# Shaping a minibinder for HypA

This site on HypA, a hydrogenase maturation factor from Bilophila, consists mostly of loops in which nonpolar side chains lie among charged ones. A helical binder must cover the greasy surfaces while leaving polar groups with partners or access to water. All structures and binding effects here come from model predictions, so experiments might show something different.

Target sequence: MHEASIVAGMMHILEDEARRHNVSRITRVRLSVGLFTAVEPKTLEACFELYAEGTAAEGAELDITTVPAEGRCLECGHGFPMTSPRCRCPECGSLRLEGKGGRDFLITGIDAC

Starting 64-residue minibinder: DRRLRRLLRRVLRASPGEYEEALAGLDAAEMFRLQQIMAESGVPDEQFEAIADAIERIFQRQQQ

Predicted structure:
């Protein structure tokens, strides 16, 4: 499962951070997830809950923010933030679009105690 | 792309009522890439919009 592989990598980072900063409990993890990372938020949350059991991150809240891709209209050339794989140019209404970015996955913050 | 181009050829021969079933397995990146392929291939506007509408319905279900 794609989300499980992502969470396994996440847990490695979180456990390393807990060890380096002598953290006993992680209470919240903030993620920035690109539109085109092929991630379903509910599935990612479920995987995280499972993988976090028995670690410093057990029971931590997972706060996911979806990041737009960079859209460009092929008819009129207008650039715009793309928040859905199906969207229209806000200037001319065309469905003929190009997209860049939106593939990043970042841990942007960790709350601990 | 070969998988998505093959899928598109199948979808273009299908009825609009069959689009959602045919496209149901795609993720957001594949959905967008399919639309780019449609633009490259010169798909007529009416059919393009019908396929894009099906894609949006699938995406909305995946977010819920």
């Amino acid at each position: 499962m794609h989300e499980a592989s992502i969470v396994a990598g996440m847990m490695h980072i979180l456990e390393d951070e807990a060890r380096r900063h002598n953290v006993s409990r992680i209470t919240r993890v903030r993620l920035s997830v690109g539109l085109f990372t092929a991630v379903e938020p509910k599935t990612l949350e479920a995987c995280f809950e499972l993988y976090a059991e028995g670690t410093a991150a057990e029971g931590a809240e997972l706060d996911i923010t979806t990041v737009p891709a960079e859209g460009r209209c092929l008819e009129c050339g207008h650039g715009f933030p793309m928040t859905s794989p199906r969207c229209r140019c806000p200037e001319c209404g065309s469905l003929r679009l190009e997209g860049k970015g939106g593939r990043d996955f970042l841990i942007t913050g960790i709350d601990a105690c | 792309d070969r998988r998505l181009r093959r899928l598109l050829r199948r979808v273009l021969r299908a009825s609009p009522g069959e689009y959602e079933e045919a496209l149901a397995g795609l993720d957001a990146a594949e959905m967008f890439r399919l639309q780019q392929i449609m633009a490259e291939s010169g798909v007529p506007d009416e059919q393009f919009e019908a396929i894009a509408d099906a894609i949006e319905r699938i995406f909305q279900r995946q977010q819920q």

Each candidate is made from, and compared with, the best design so far, called the template.

## Helix 4 and the target loop around P85

Problem: How does the starting design respond to V43->W/A52->E/F59->S?

Solution: Predicted affinity is far lower, and the template stays. Originally, binder loop residue V43 grazes target R96, while on helix 4, A52 meets target R86 and F59 rests against target L35, S84 and P85. The candidate cannot be placed reliably on the target, and the three effects cannot be separated.

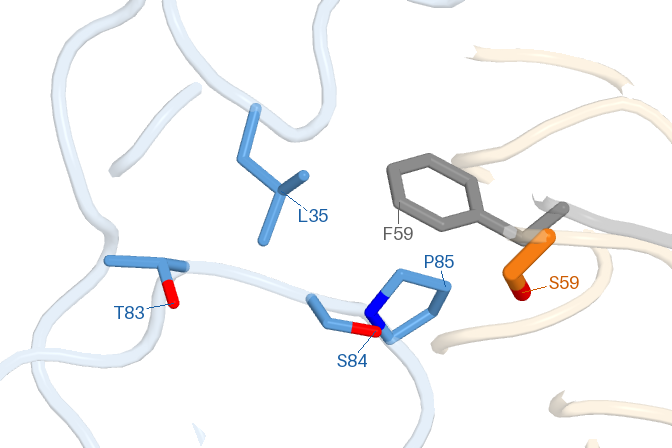
F59->S overlaid on the earlier pose near target L35, T83, S84 and P85, with the old side chain gray, the new one orange and target residues blue. Throughout, dashed lines are the polar contacts of just the one model drawn; some don't hold up in repeat predictions, and the text doesn't count them.

Problem: What does F59->R do alone?

Solution: It is predicted to impair binding greatly, and F59 stays. No dependable binding arrangement emerges. A flexible, charged side chain is probably a poor substitute for a flat ring against the target's nonpolar L35 and P85.

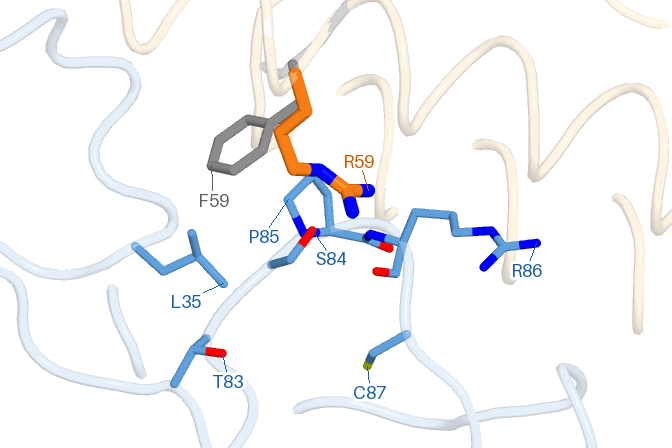
F59->R overlaid on the earlier pose near target L35, T83, S84, P85, R86 and C87.

Problem: How does F59->I fare?

Solution: This candidate is predicted to bind worse and is set aside. Its position on the target is uncertain. Isoleucine is nonpolar but smaller and branched near the backbone, which suggests that the ring's reach and shape matter as well as its greasiness.

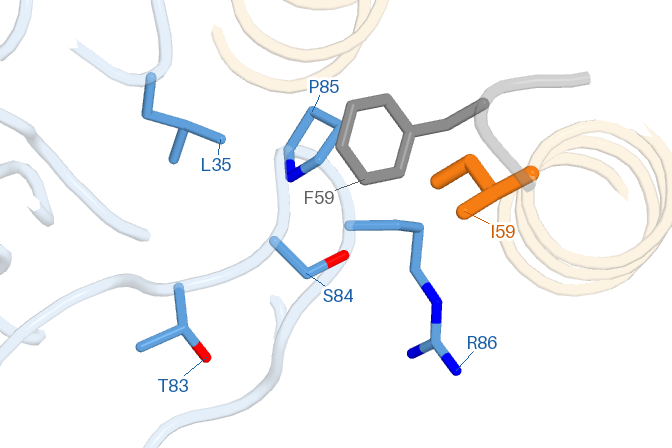
F59->I beside target L35, T83, S84, P85 and R86.

Problem: What follows from E56->M, a turn away on helix 4?

Solution: The candidate scores far below the template and is dropped. Binder E56 lies against target R86 and forms a salt bridge with it. Methionine cannot pair charges, which may contribute here, but without a trustworthy model of the complex the cause is uncertain.

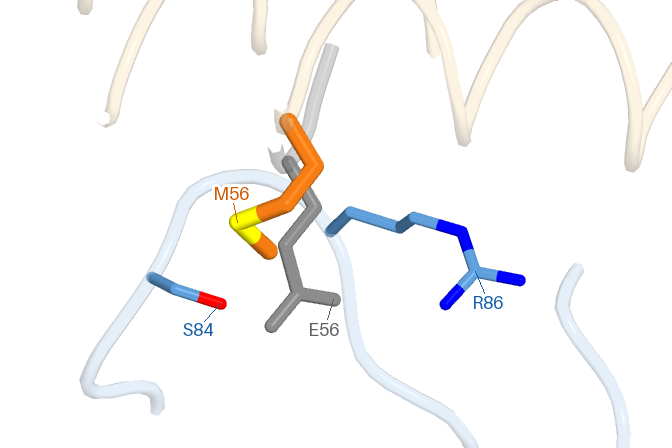
E56->M beside target S84 and R86.

## Helices 3 and 4 along target R86, L95 and R96

Problem: What is the effect of A39->L on helix 3?

Solution: The candidate is predicted to bind far more tightly and becomes the template. Binder A39 reaches only target R96, whereas leucine also meets target L95, plausibly burying more nonpolar surface. Elsewhere, binder Q36 gains a hydrogen bond to the backbone of target L95, and binder A52 loses its backbone hydrogen bond to target R86.

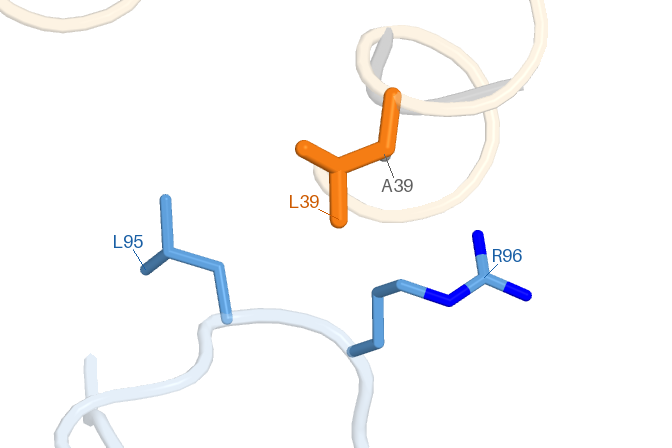
A39->L near target L95 and R96, with the old binder overlaid on the new pose.

Problem: With L39 in place, what does A52->G do?

Solution: It is predicted to improve binding and is carried forward. Alanine's contact with target R86 gives way to a backbone hydrogen bond from glycine, and binder E49 gains a backbone hydrogen bond to the same arginine. Glycine usually costs helix stability, but removing the methyl group may let the arginine approach the main chain.

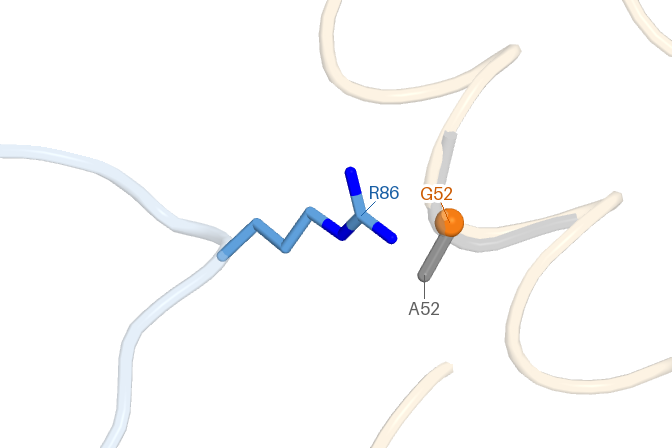
A52->G beside target R86.

Problem: How does E56->M fare in the template carrying L39 and G52?

Solution: Predicted affinity is much lower, so E56 stays. The candidate has no reliable placement. Binder E56 now only brushes target S84 and R86, with no salt bridge to lose, so its contacts do not explain the drop.

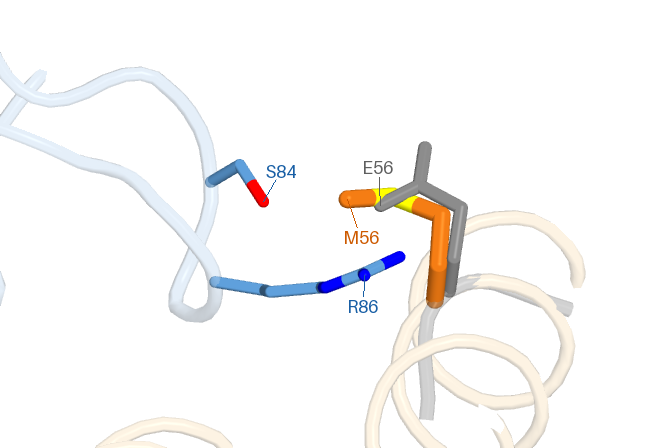
E56->M near target S84 and R86.

## The start of helix 3 and target F36

Problem: What happens with A29->E?

Solution: Predicted binding is essentially unchanged, and the template keeps A29. Both side chains touch target F36, and glutamate adds a salt bridge to target R103. The cost of drawing these charges away from water may offset their attraction.

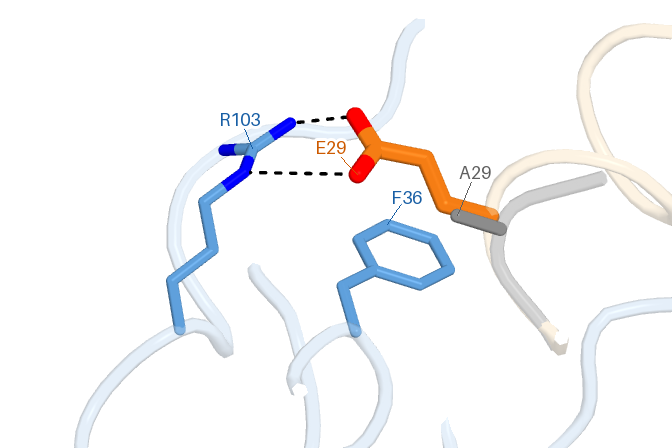
A29->E beside target F36 and R103.

Problem: What about the neighboring mutation A28->F?

Solution: The candidate is predicted to bind far more weakly and is discarded. Binder A28 touches target L35 and P85, and phenylalanine extends this to target F36, M82 and S84. Binder I55 gains contact with target P85 and binder E56 a hydrogen bond to target S84, but binder G52 loses its backbone bond to target R86. Despite touching more of the target, the ring may wedge the binder into a less favorable position.

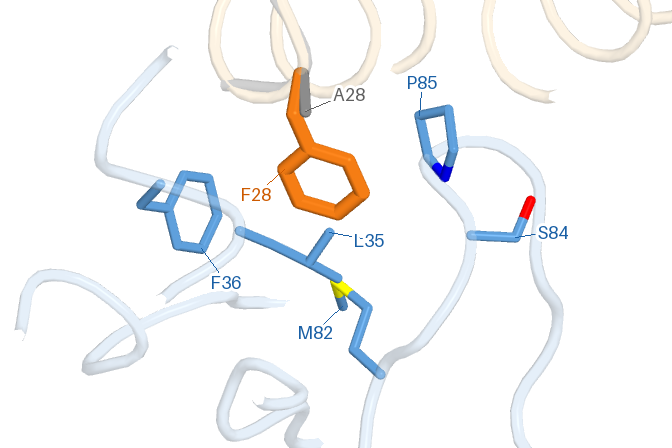
A28->F among target L35, F36, M82, S84 and P85.

## The interface edges and helix 4

Problem: How does L23->I/G52->M/Q63->M compare with the template?

Solution: It scores far below, and none of these mutations is kept. Binder position 23, on helix 2, has no lasting target contact with either side chain. Binder M52 leans on target R86, but the backbone hydrogen bonds from binder positions 49 and 52 to that arginine disappear. Binder Q63 hydrogen-bonds to target T66, whereas methionine simply touches target P41 and T66. Either loss of polar contact could matter.

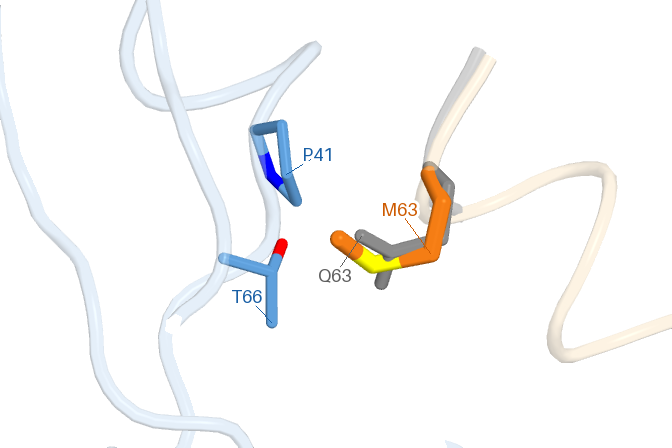
Q63->M beside target P41 and T66.

Problem: What does D27->F/F48->Y/E49->D do?

Solution: Predicted affinity is higher, and all three mutations enter the template. In a binder loop, D27 touches only target A38, while phenylalanine spans target A38, V39 and E40. Binder Y48 keeps the contact that F48 makes with target L95. The shorter binder D49 retains the backbone hydrogen bond to target R86 but gives up salt bridges to target R86 and R88. The wider coverage by F27 is a plausible cause, though this candidate does not isolate it.

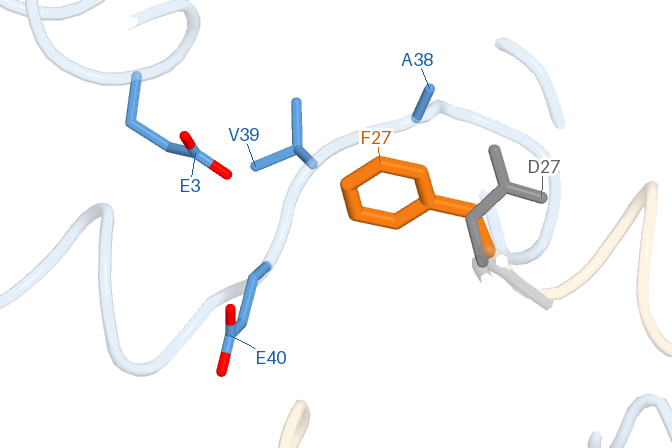
D27->F near target E3, A38, V39 and E40.

Problem: What does E56->M do in this template?

Solution: The candidate scores about level with the template, which keeps E56. Glutamate skims target S84 and R86, while methionine settles against target P85 and R86. Around that arginine, binder Q35 gains a hydrogen bond and D49 a salt bridge, while binder D49 and G52 lose their backbone bonds and D53 its salt bridge. These changes may cancel. The contrast with earlier templates suggests that a mutation's effect depends on the surrounding sequence.

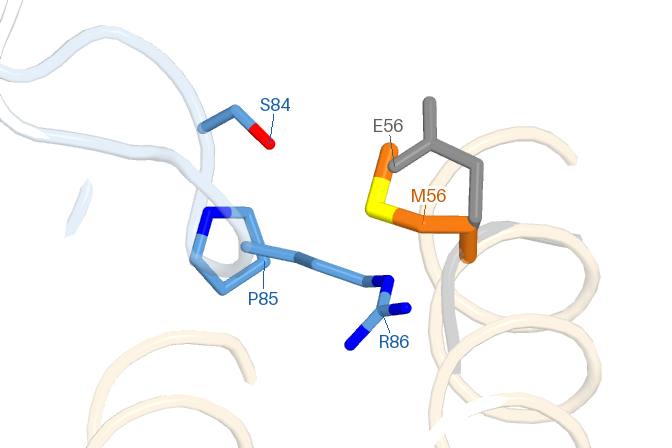
E56->M beside target S84, P85 and R86.

Problem: What is the result of Q62->V, near the end of helix 4?

Solution: It is predicted to impair binding severely, so Q62 stays. Glutamine lies against target E40, and its backbone hydrogen-bonds to that of target K42. The candidate has no convincing bound arrangement. Valine is shorter, branched and less suited to helices, so it may both lose the side-chain contact and disturb the backbone pairing.

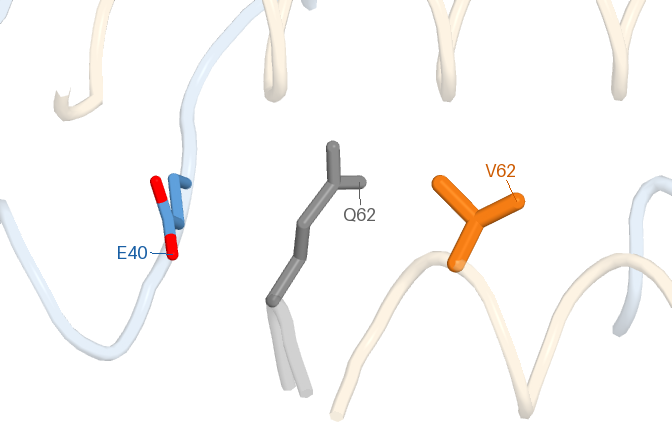
Q62->V overlaid on the earlier pose near target E40.

Problem: What happens when D49->E restores the original residue?

Solution: Predicted affinity hardly moves, and D49 remains. Glutamate keeps the backbone hydrogen bond to target R86 and regains salt bridges to target R86 and R88, while binder Q36 gains contact with target L97. These bridges appear to add little, so the earlier gain probably comes from binder position 27, position 48 or both.

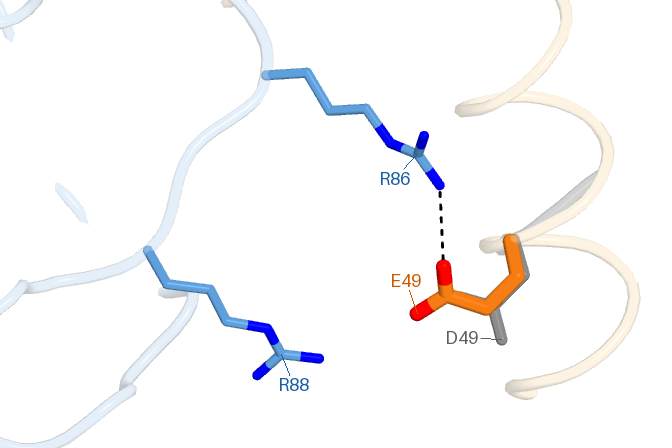
D49->E beside target R86 and R88.

## The target surface from L35 to E40

Problem: How does F59->V fare?

Solution: The candidate is predicted to bind much worse and is not adopted. Binder F59 covers target L35, S84 and P85, but valine reaches only the proline. Binder Q35 gains a hydrogen bond to target R86, while binder D49 loses its backbone bond to that arginine and binder Q62 loses touch with target E40. Like the other replacements here, this points to a need for the broad aromatic ring.

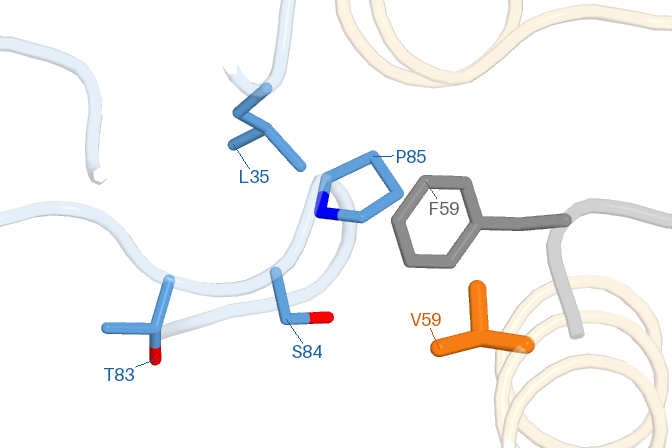
F59->V beside target L35, T83, S84 and P85.

Problem: What does F27->N do?

Solution: This candidate scores below the template, and F27 stays. Asparagine touches only target A38, giving up the ring's contacts with target V39 and E40. This supports a contribution from binder F27, probably through surface coverage, since asparagine is also uncharged.

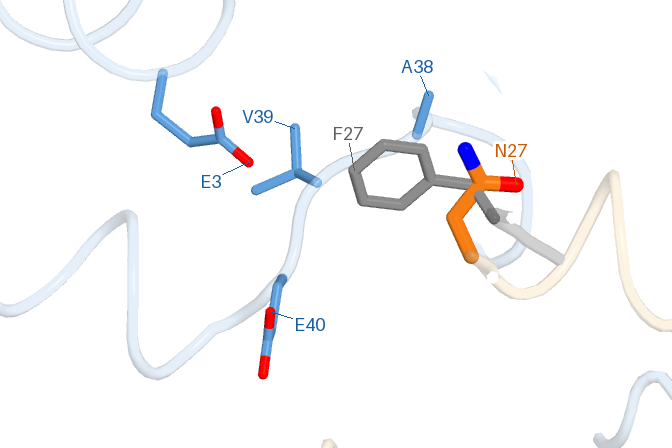
F27->N near target E3, A38, V39 and E40.

## The whole interface

The best design carries D27->F/A39->L/F48->Y/E49->D/A52->G. It is predicted to bind far better than the starting design, and its interface is modelled with confidence.

Final sequence: DRRLRRLLRRVLRASPGEYEEALAGLFAAEMFRLQQIMLESGVPDEQYDAIGDAIERIFQRQQQ

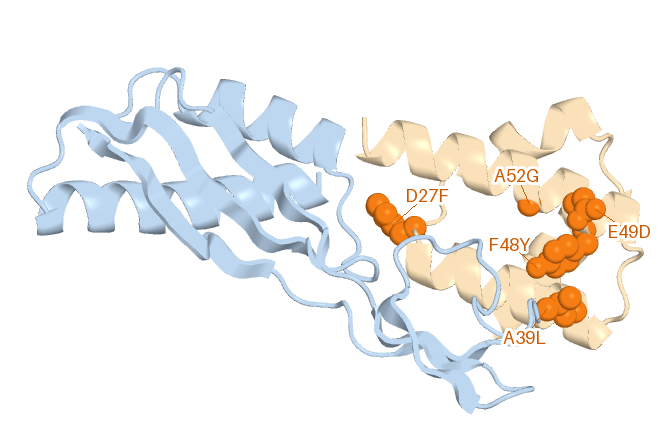
The final complex, with the target pale blue, the binder pale orange and side chains that differ from the start shown as orange spheres.

The predictions favor nonpolar side chains sized to each patch: phenylalanine at binder position 59 against target L35, S84 and P85, leucine at 39 against target L95 and R96, and phenylalanine at 27 across target A38 to E40. Binder F32 also covers a broad patch including target F36, M82 and L97, although no candidate varies it. Binder Y48 meets target L95, but its advantage over phenylalanine is unresolved.

They also favor small residues at close approaches, with alanine at binder position 28 and glycine at 52, where the backbone can bond to target R86. Glutamine is preferred to valine at binder position 62, beside target E40 and K42, and glutamate is the safer choice at 56 across templates.

The predictions argue against replacing the binder's ring at 59, shrinking the side chain at 27, or adding bulk at 28 and probably 52. Extra salt bridges from binder positions 29 and 49 bring no clear predicted benefit.